The target is an anti-sigma factor antagonist from the Bacteroidota/Chlorobiota group.

Target sequence: MNEKLQILKERTEDVEIIFVGGILDAHTAPILENSIKETIENGIVRIIFNLKDLEYISSAGLGVFMAFIEEIRNKNGDFKFAEMKEKIYSIFELLGFHLIFDILKSNDEAINYFKNNYLKKNEW

Starting binder, a 66-residue miniprotein: DLEERKEKFVERKLNALSRILGNYEEYEEEAKEIIEEEFDEHPDESDQEIALKVYVKVFKLVKERQ

The predicted pose of the binder on its target:
């Protein structure tokens, strides 16, 4: 395979689900960066990263999420993660990301978290 | 108590970064400065709120030096 990273997007209402599969490292990170930029440019700031098929993530890959999270939260959005493998979760847990982000069992659970948390936290 | 909280926070974040960053020694001193500065500048934020700011800056630093 010429591409080590696969990206698919699905939109549901004001939430975009970005499926990230394969290898997320310094070489492939720009692919995900561009996908996130496109989502934000379309006015979507509620993003679910479905990591079910993610096999590997490097520090450069982790940095992609860090590059956009402040912009997203300043726009009253957030990142949520769904369906990650245990080996990927262990990396997130090492950094304490399980305390910073919602890491969930399914896309539906993540969508429900946006509905509930958005109404409670981001109502003005 | 605040000094102890800060020491534990710094230790935990440096330990985590040392296990994730391939060239950790290259960044260790600057990462420590970032961690200490963010802790000191945000006295009314939780450790997890401060940690996010730390990681945003540290991963930006790593990218810029690559």
């Amino acid at each position: 395979m010429n591409e080590k990273l696969q990206i698919l997007k699905e939109r549901t209402e004001d939430v975009e689900i970005i499926f990230v599969g394969g290898i997320l490292d310094a070489h492939t990170a720009p692919i995900l960066e561009n996908s996130i930029k496109e989502t934000i440019e379309n006015g979507i700031v509620r993003i679910i990263f479905n990591l079910k098929d993610l096999e590997y993530i490097s520090s450069a890959g982790l940095g992609v999420f860090m590059a956009f999270i402040e912009e997203i939260r300043n726009k009253n959005g957030d990142f949520k993660f769904a369906e990650m493998k245990e080996k990927i979760y262990s990396i997130f847990e090492l950094l304490g990301f399980h305390l910073i982000f919602d890491i969930l069992k399914s896309n539906d659970e993540a969508i429900n978290y946006f509905k509930n948390n958005y109404l409670k936290k981001n109502e003005w | 108590d605040l000094e102890e909280r800060k020491e534990k926070f710094v230790e935990r974040k440096l330990n985590a970064l040392s296990r994730i960053l391939g060239n950790y020694e290259e960044y260790e001193e600057e990462a420590k400065e970032i961690i200490e500065e963010e802790f000191d500048e945000h006295p009314d934020e939780s450790d997890q709120e401060i940690a996010l700011k730390v990681y945003v800056k540290v991963f930006k630093l790593v990218k810029e030096r690559q």

The site is a mostly helical face of the target, running from Ser59 to Glu70 and from Ile91 to Ile100, with Glu33 nearby. The binder meets it with its first and third helices. All structures and outcomes here are computed predictions, unverified by experiment. Each round makes substitutions in the parent sequence, the best binder so far, and is compared with it.

Round 1. Suppose L52M/F59Y were present. Would predicted binding be poorer?

Result: Yes, far poorer. In the parent's third helix, Leu52 rests on target Met66, Ile69 and Ile100, and Phe59 on target Ser59, Leu62, Gly63 and Met66. The variant has no reliable placement. A more flexible chain or an added hydroxyl could disturb this largely nonpolar fit.

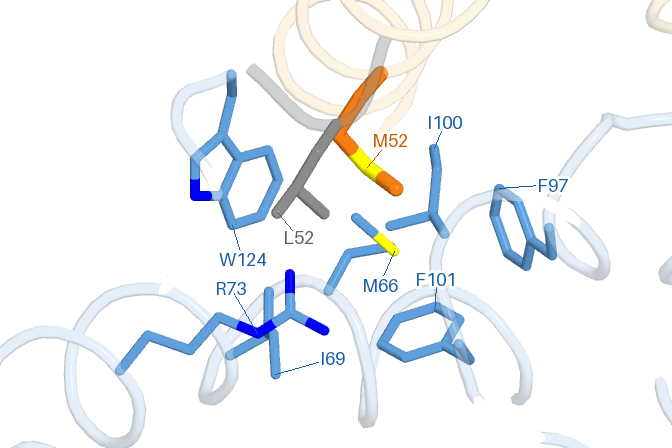
L52M near target Met66, Ile69 and Ile100, with the old side chain gray, the new one orange and target residues blue. Here and below, any dashes link polar atoms that lie close in one sampled model; the description keeps to bonds found in a majority of the models.

Round 2. Is I20A/V56T a predicted gain or loss for binding, in your view?

Result: Seemingly a large loss. Binder Ile20, in the first helix, touches target Ser59, Leu94 and Leu95, while binder Val56 meets target Glu70. No convincing complex forms. Alanine removes nonpolar bulk and threonine adds polarity, and either may be responsible.

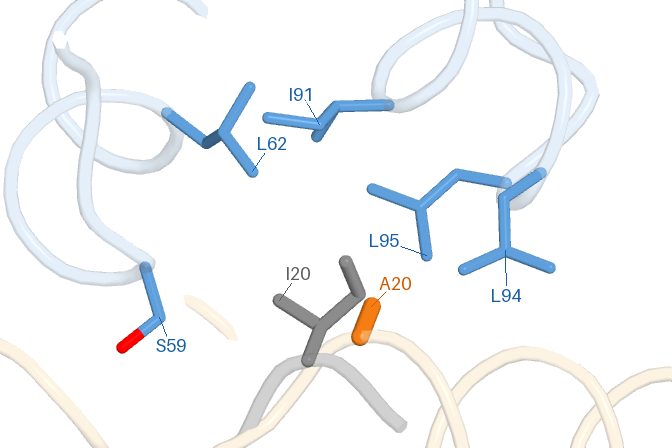
I20A near target Ser59, Leu94 and Leu95.

Round 3. Say whether Y55M/K63L raises predicted binding.

Result: It doesn't; it lowers it. Binder Tyr55 lies against target Met66, Leu95, Phe97 and Ile100 and hydrogen-bonds to the Leu95 backbone; methionine keeps only Phe97. Binder residue 63 trades a salt bridge with target Glu33 for contact with target Gly63. Either loss might outweigh the packing gained elsewhere.

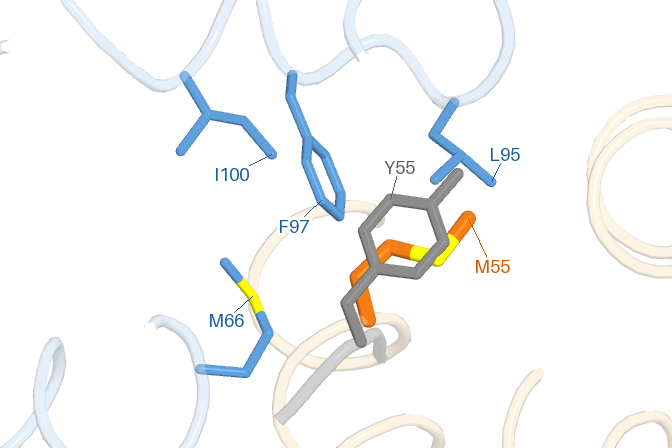
Y55M near target Met66, Leu95, Phe97 and Ile100.

Round 4. With Q48N/L52F, would the binder be expected to bind more poorly?

Result: Yes, much more poorly, and its position becomes uncertain. Asparagine may fall short of target Leu99, which binder Gln48 touches, or phenylalanine may crowd the space that binder Leu52 fills.

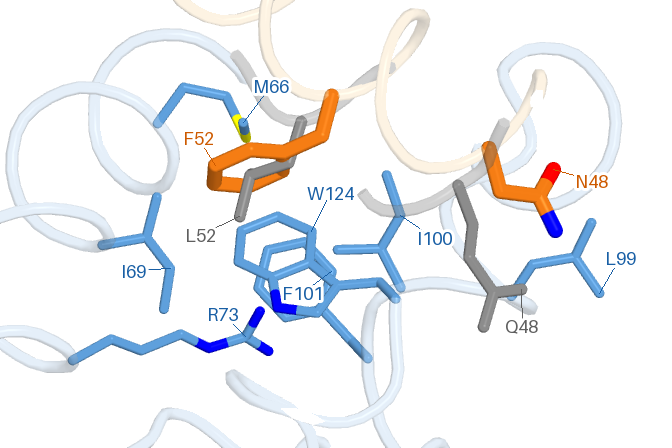
Q48N/L52F near target Met66, Ile69, Leu99 and Ile100.

Round 5. Would you call L21D/Y55R a gain or a loss in the model?

Result: Seemingly a heavy loss, with no dependable bound structure. Binder Leu21, in a loop, only grazes target Ser59, whereas binder Tyr55 covers a hydrophobic patch. Both become charged, and burying arginine on that patch could be costly.

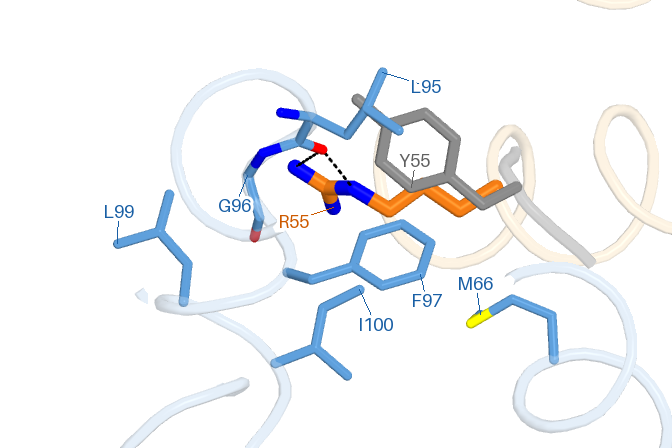
Y55R near target Met66, Leu95 and Phe97.

Round 6. Say whether Q48R/F59L raises computed binding.

Result: It doesn't; it lowers it sharply, leaving the complex unresolved. The binder gains a charge where Gln48 meets target Leu99 and loses the ring lying against target Leu62 and Met66. This pairing cannot show which matters.

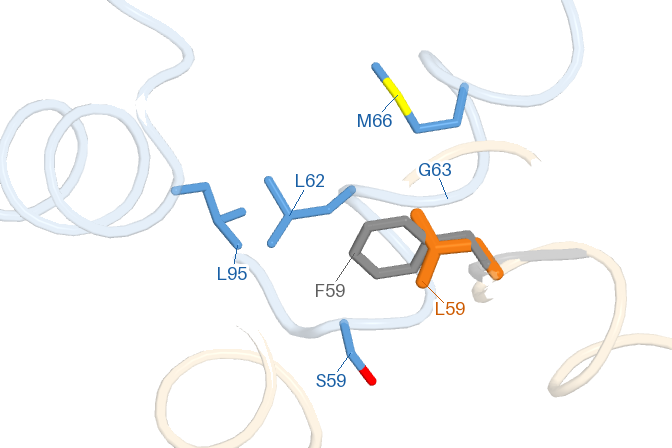
F59L laid onto the parent's pose, near target Leu62, Gly63 and Met66.

Round 7. Suppose I20V were present. Would modelled binding be poorer?

Result: No, better. Binder Val20 keeps target Leu95 but gives up Ser59 and Leu94. Lost contacts do not explain a gain, though a smaller branched side chain may sit more comfortably here. I20V joins the parent sequence.

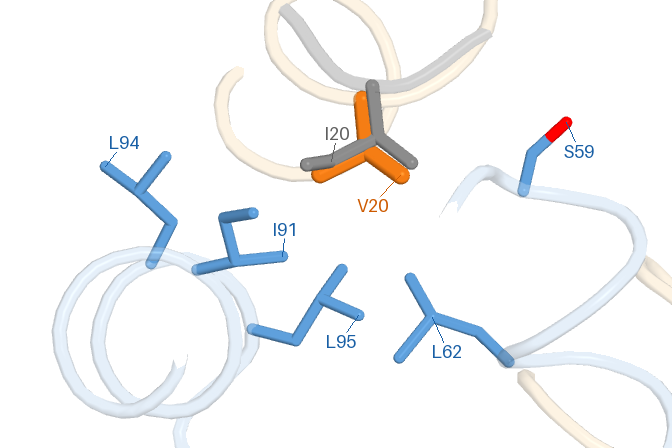
I20V near target Ser59, Leu94 and Leu95.

Round 8. Is E49R/F59Q, in your view, a predicted gain or loss?

Result: Seemingly a large loss, with no trustworthy placement. Binder Glu49 has no stable contact with the target, while binder Phe59 sits on target Leu62 and Met66. A polar amide there is the likelier cause, although the charge reversal could contribute.

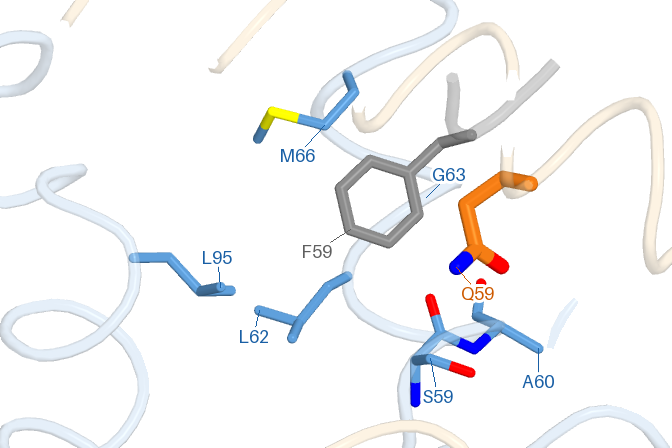
F59Q near target Ser59, Leu62 and Met66.

Round 9. Say whether Q48M raises expected binding.

Result: It doesn't; it lowers it greatly. Binder Met48 retains glutamine's contact with target Leu99 and adds Ile100, so the contacts leave the drop unexplained. Extra hydrophobic contact is no guarantee of improvement.

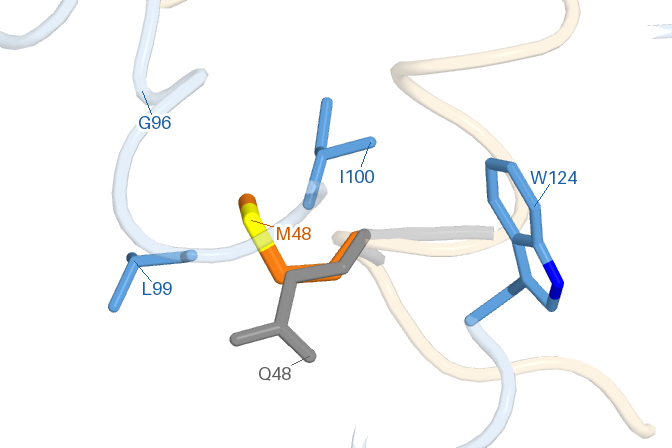
Q48M near target Leu99 and Ile100.

Round 10. If G22E were present, would predicted binding suffer?

Result: No, it improves. Binder Gly22, in the loop, has no lasting contact, but glutamate hydrogen-bonds to both the side chain and backbone of target Ser59. Binder Val20 also reaches target Leu94. The new bonds plausibly anchor the loop, and G22E is carried forward.

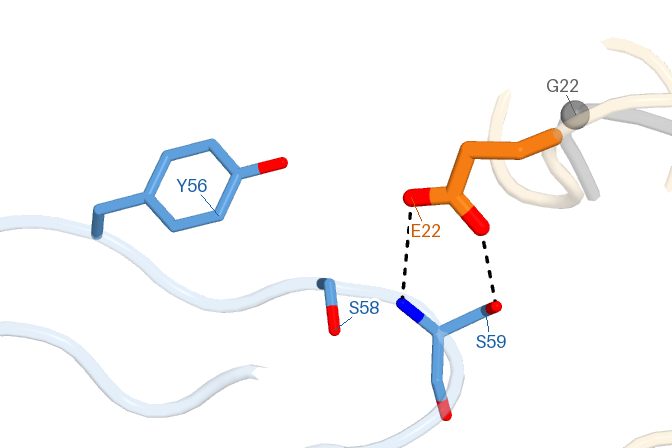
G22E near target Tyr56, Ser58 and Ser59.

Round 11. Would you kindly judge whether V62I is a modelled gain or loss?

Result: Seemingly neither; a wash. Binder Val62, late in the third helix, brushes target Ser59, and isoleucine makes no steady contact. Little seems at stake, and valine stays.

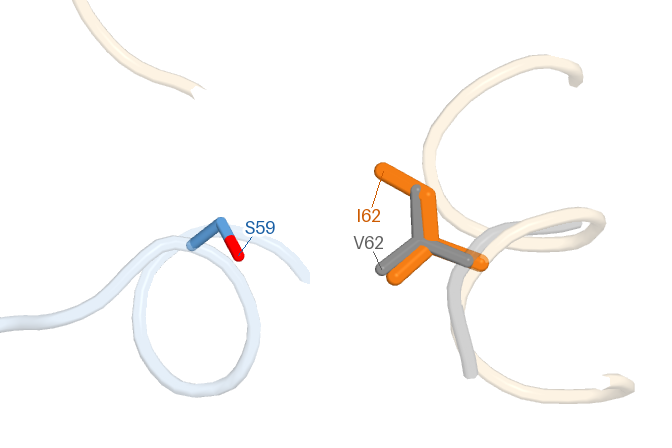
V62I near target Ser59.

Round 12. Say whether Y55N/V62Y raises predicted binding.

Result: It doesn't; it lowers it steeply, and no credible complex emerges. Asparagine probably cannot replace the ring of binder Tyr55 against target Leu95 and Phe97, though a bulky tyrosine at binder position 62 might also interfere.

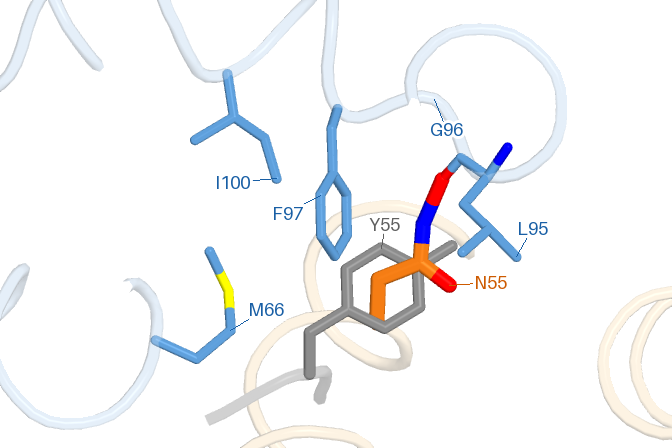
Y55N near target Met66, Leu95 and Phe97.

Round 13. Suppose K53M were present. Would computed binding be poorer?

Result: Yes, poorer. Binder Lys53, in the third helix, lightly touches target Glu70; methionine skims target Trp124 instead. Losing a positive charge near the glutamate may explain this, although the contact is marginal.

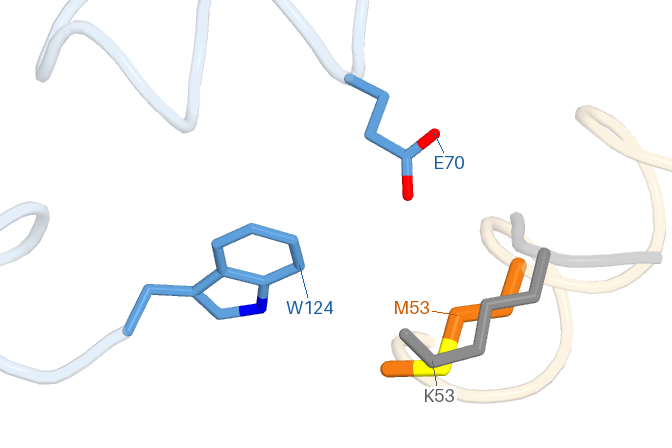
K53M near target Glu70 and Trp124.

Round 14. Is L21I a gain or a loss for expected binding?

Result: Seemingly neither. Both side chains at this binder loop position just reach target Ser59, and binder Val20 loses its contact with target Leu94. The parent sequence is unchanged.

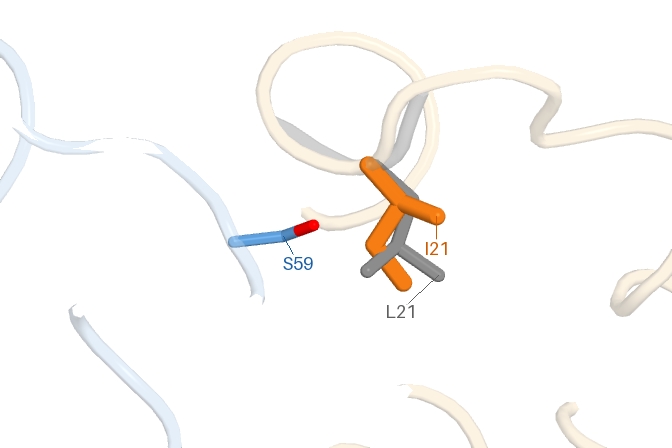
L21I near target Ser59.

Round 15. Say whether L52N raises modelled binding.

Result: It doesn't; it lowers it severely. Binder Asn52 keeps target Ile100 but loses Met66 and Ile69. Binder Tyr55 also loses target Met66 and its hydrogen bond, and binder Ala16 leaves target Leu95. Despite new contacts elsewhere, a polar residue in this hydrophobic spot appears to unsettle the interface.

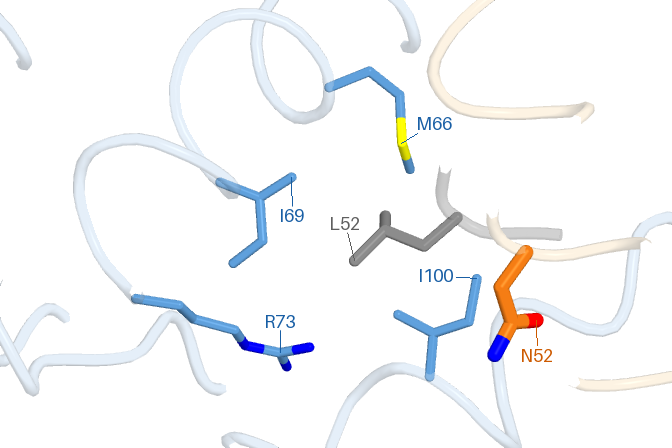
L52N near target Met66, Ile69 and Ile100.

Round 16. Suppose L21I/K63L were present. Would the binder be a poorer one in the model?

Result: No, a better one. Binder Leu63 exchanges lysine's salt bridge with target Glu33 for packing against target Ala60, Gly63 and Val64, and binder Ile21 settles onto target Ser59. Binder Val20, Glu22 and Lys60 gain contacts, while Tyr55 and Phe59 shed some.

Since L21I alone is neutral, the gain probably comes from leucine covering this nonpolar surface, perhaps with help from Ile21. That also points to Y55M as the trouble in round 3, albeit in an earlier parent. Both L21I and K63L are kept.

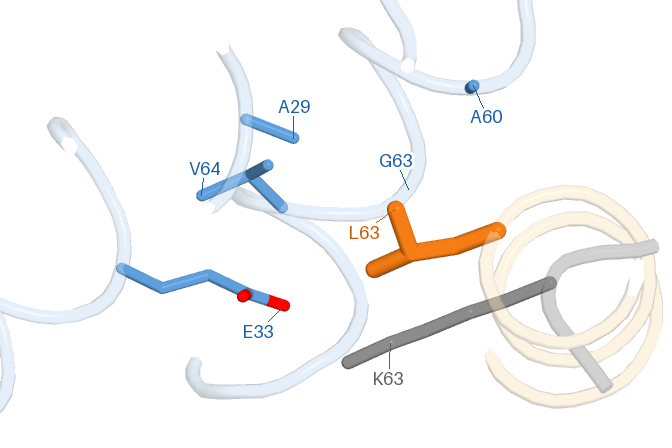
K63L near target Glu33, Ala60, Gly63 and Val64.

Round 17. Would you call Y55W a predicted gain or loss?

Result: Seemingly a wash. Like tyrosine, binder Trp55 lies on target Leu95 and Phe97 and hydrogen-bonds to the Leu95 backbone. Either aromatic donor apparently serves, and tyrosine stays.

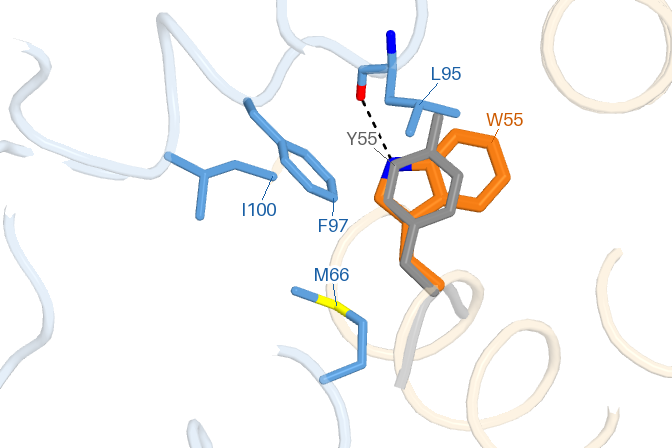
Y55W near target Leu95 and Phe97.

Round 18. Say whether F59L raises computed binding.

Result: It doesn't; binding is flat. Binder Leu59 keeps target Met66 but releases Ser59, Leu62 and Leu95. Binder Val20 shifts from target Ile91 to Ser59, and binder Val56 picks up target Met66, perhaps compensating. This casts suspicion on Q48R in round 6, though the parents differ. Phenylalanine stays.

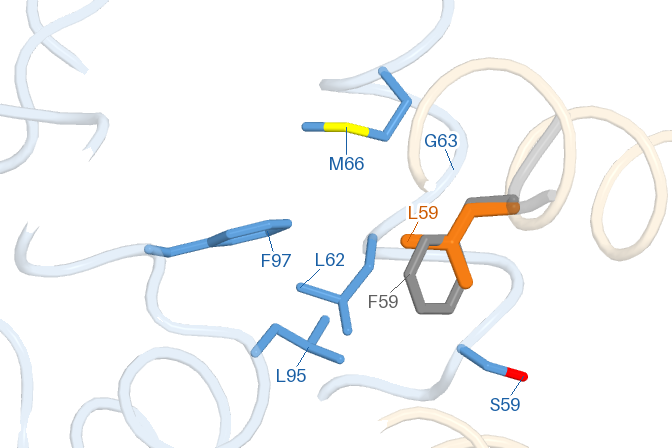
F59L near target Ser59, Leu62, Met66 and Leu95.

The best design is that of round 16, carrying I20V/L21I/G22E/K63L. It is predicted to bind far better than the starting binder, with a confidently modelled interface.

Final sequence: DLEERKEKFVERKLNALSRVIENYEEYEEEAKEIIEEEFDEHPDESDQEIALKVYVKVFKLVLERQ

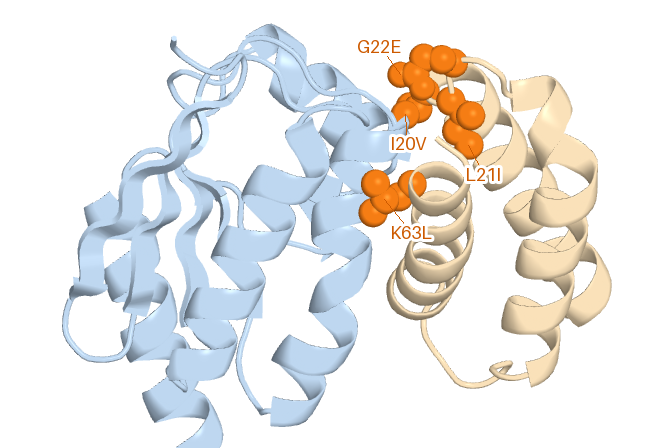
The final complex, with the target pale blue, the binder pale orange and side chains that differ from the start as orange spheres.

The predictions favor a hydrophobic core on the binder's third helix: leucine at 52 against target Met66, Ile69 and Ile100; tyrosine or tryptophan at 55, bonded to the target's Leu95 backbone; and phenylalanine or leucine at 59 over target Met66. Around it, they favor binder Leu63 on target Ala60, Gly63 and Val64, binder Val20 against target Leu95, and binder Glu22 hydrogen-bonded to target Ser59. Binder positions 21 and 62 tolerate isoleucine.

They argue for keeping binder Gln48 and Lys53, where methionine is harmful, and against asparagine at 52. Small polar or charged residues at 55, and polar ones at 59, also look unfavorable, although that evidence comes only from paired substitutions.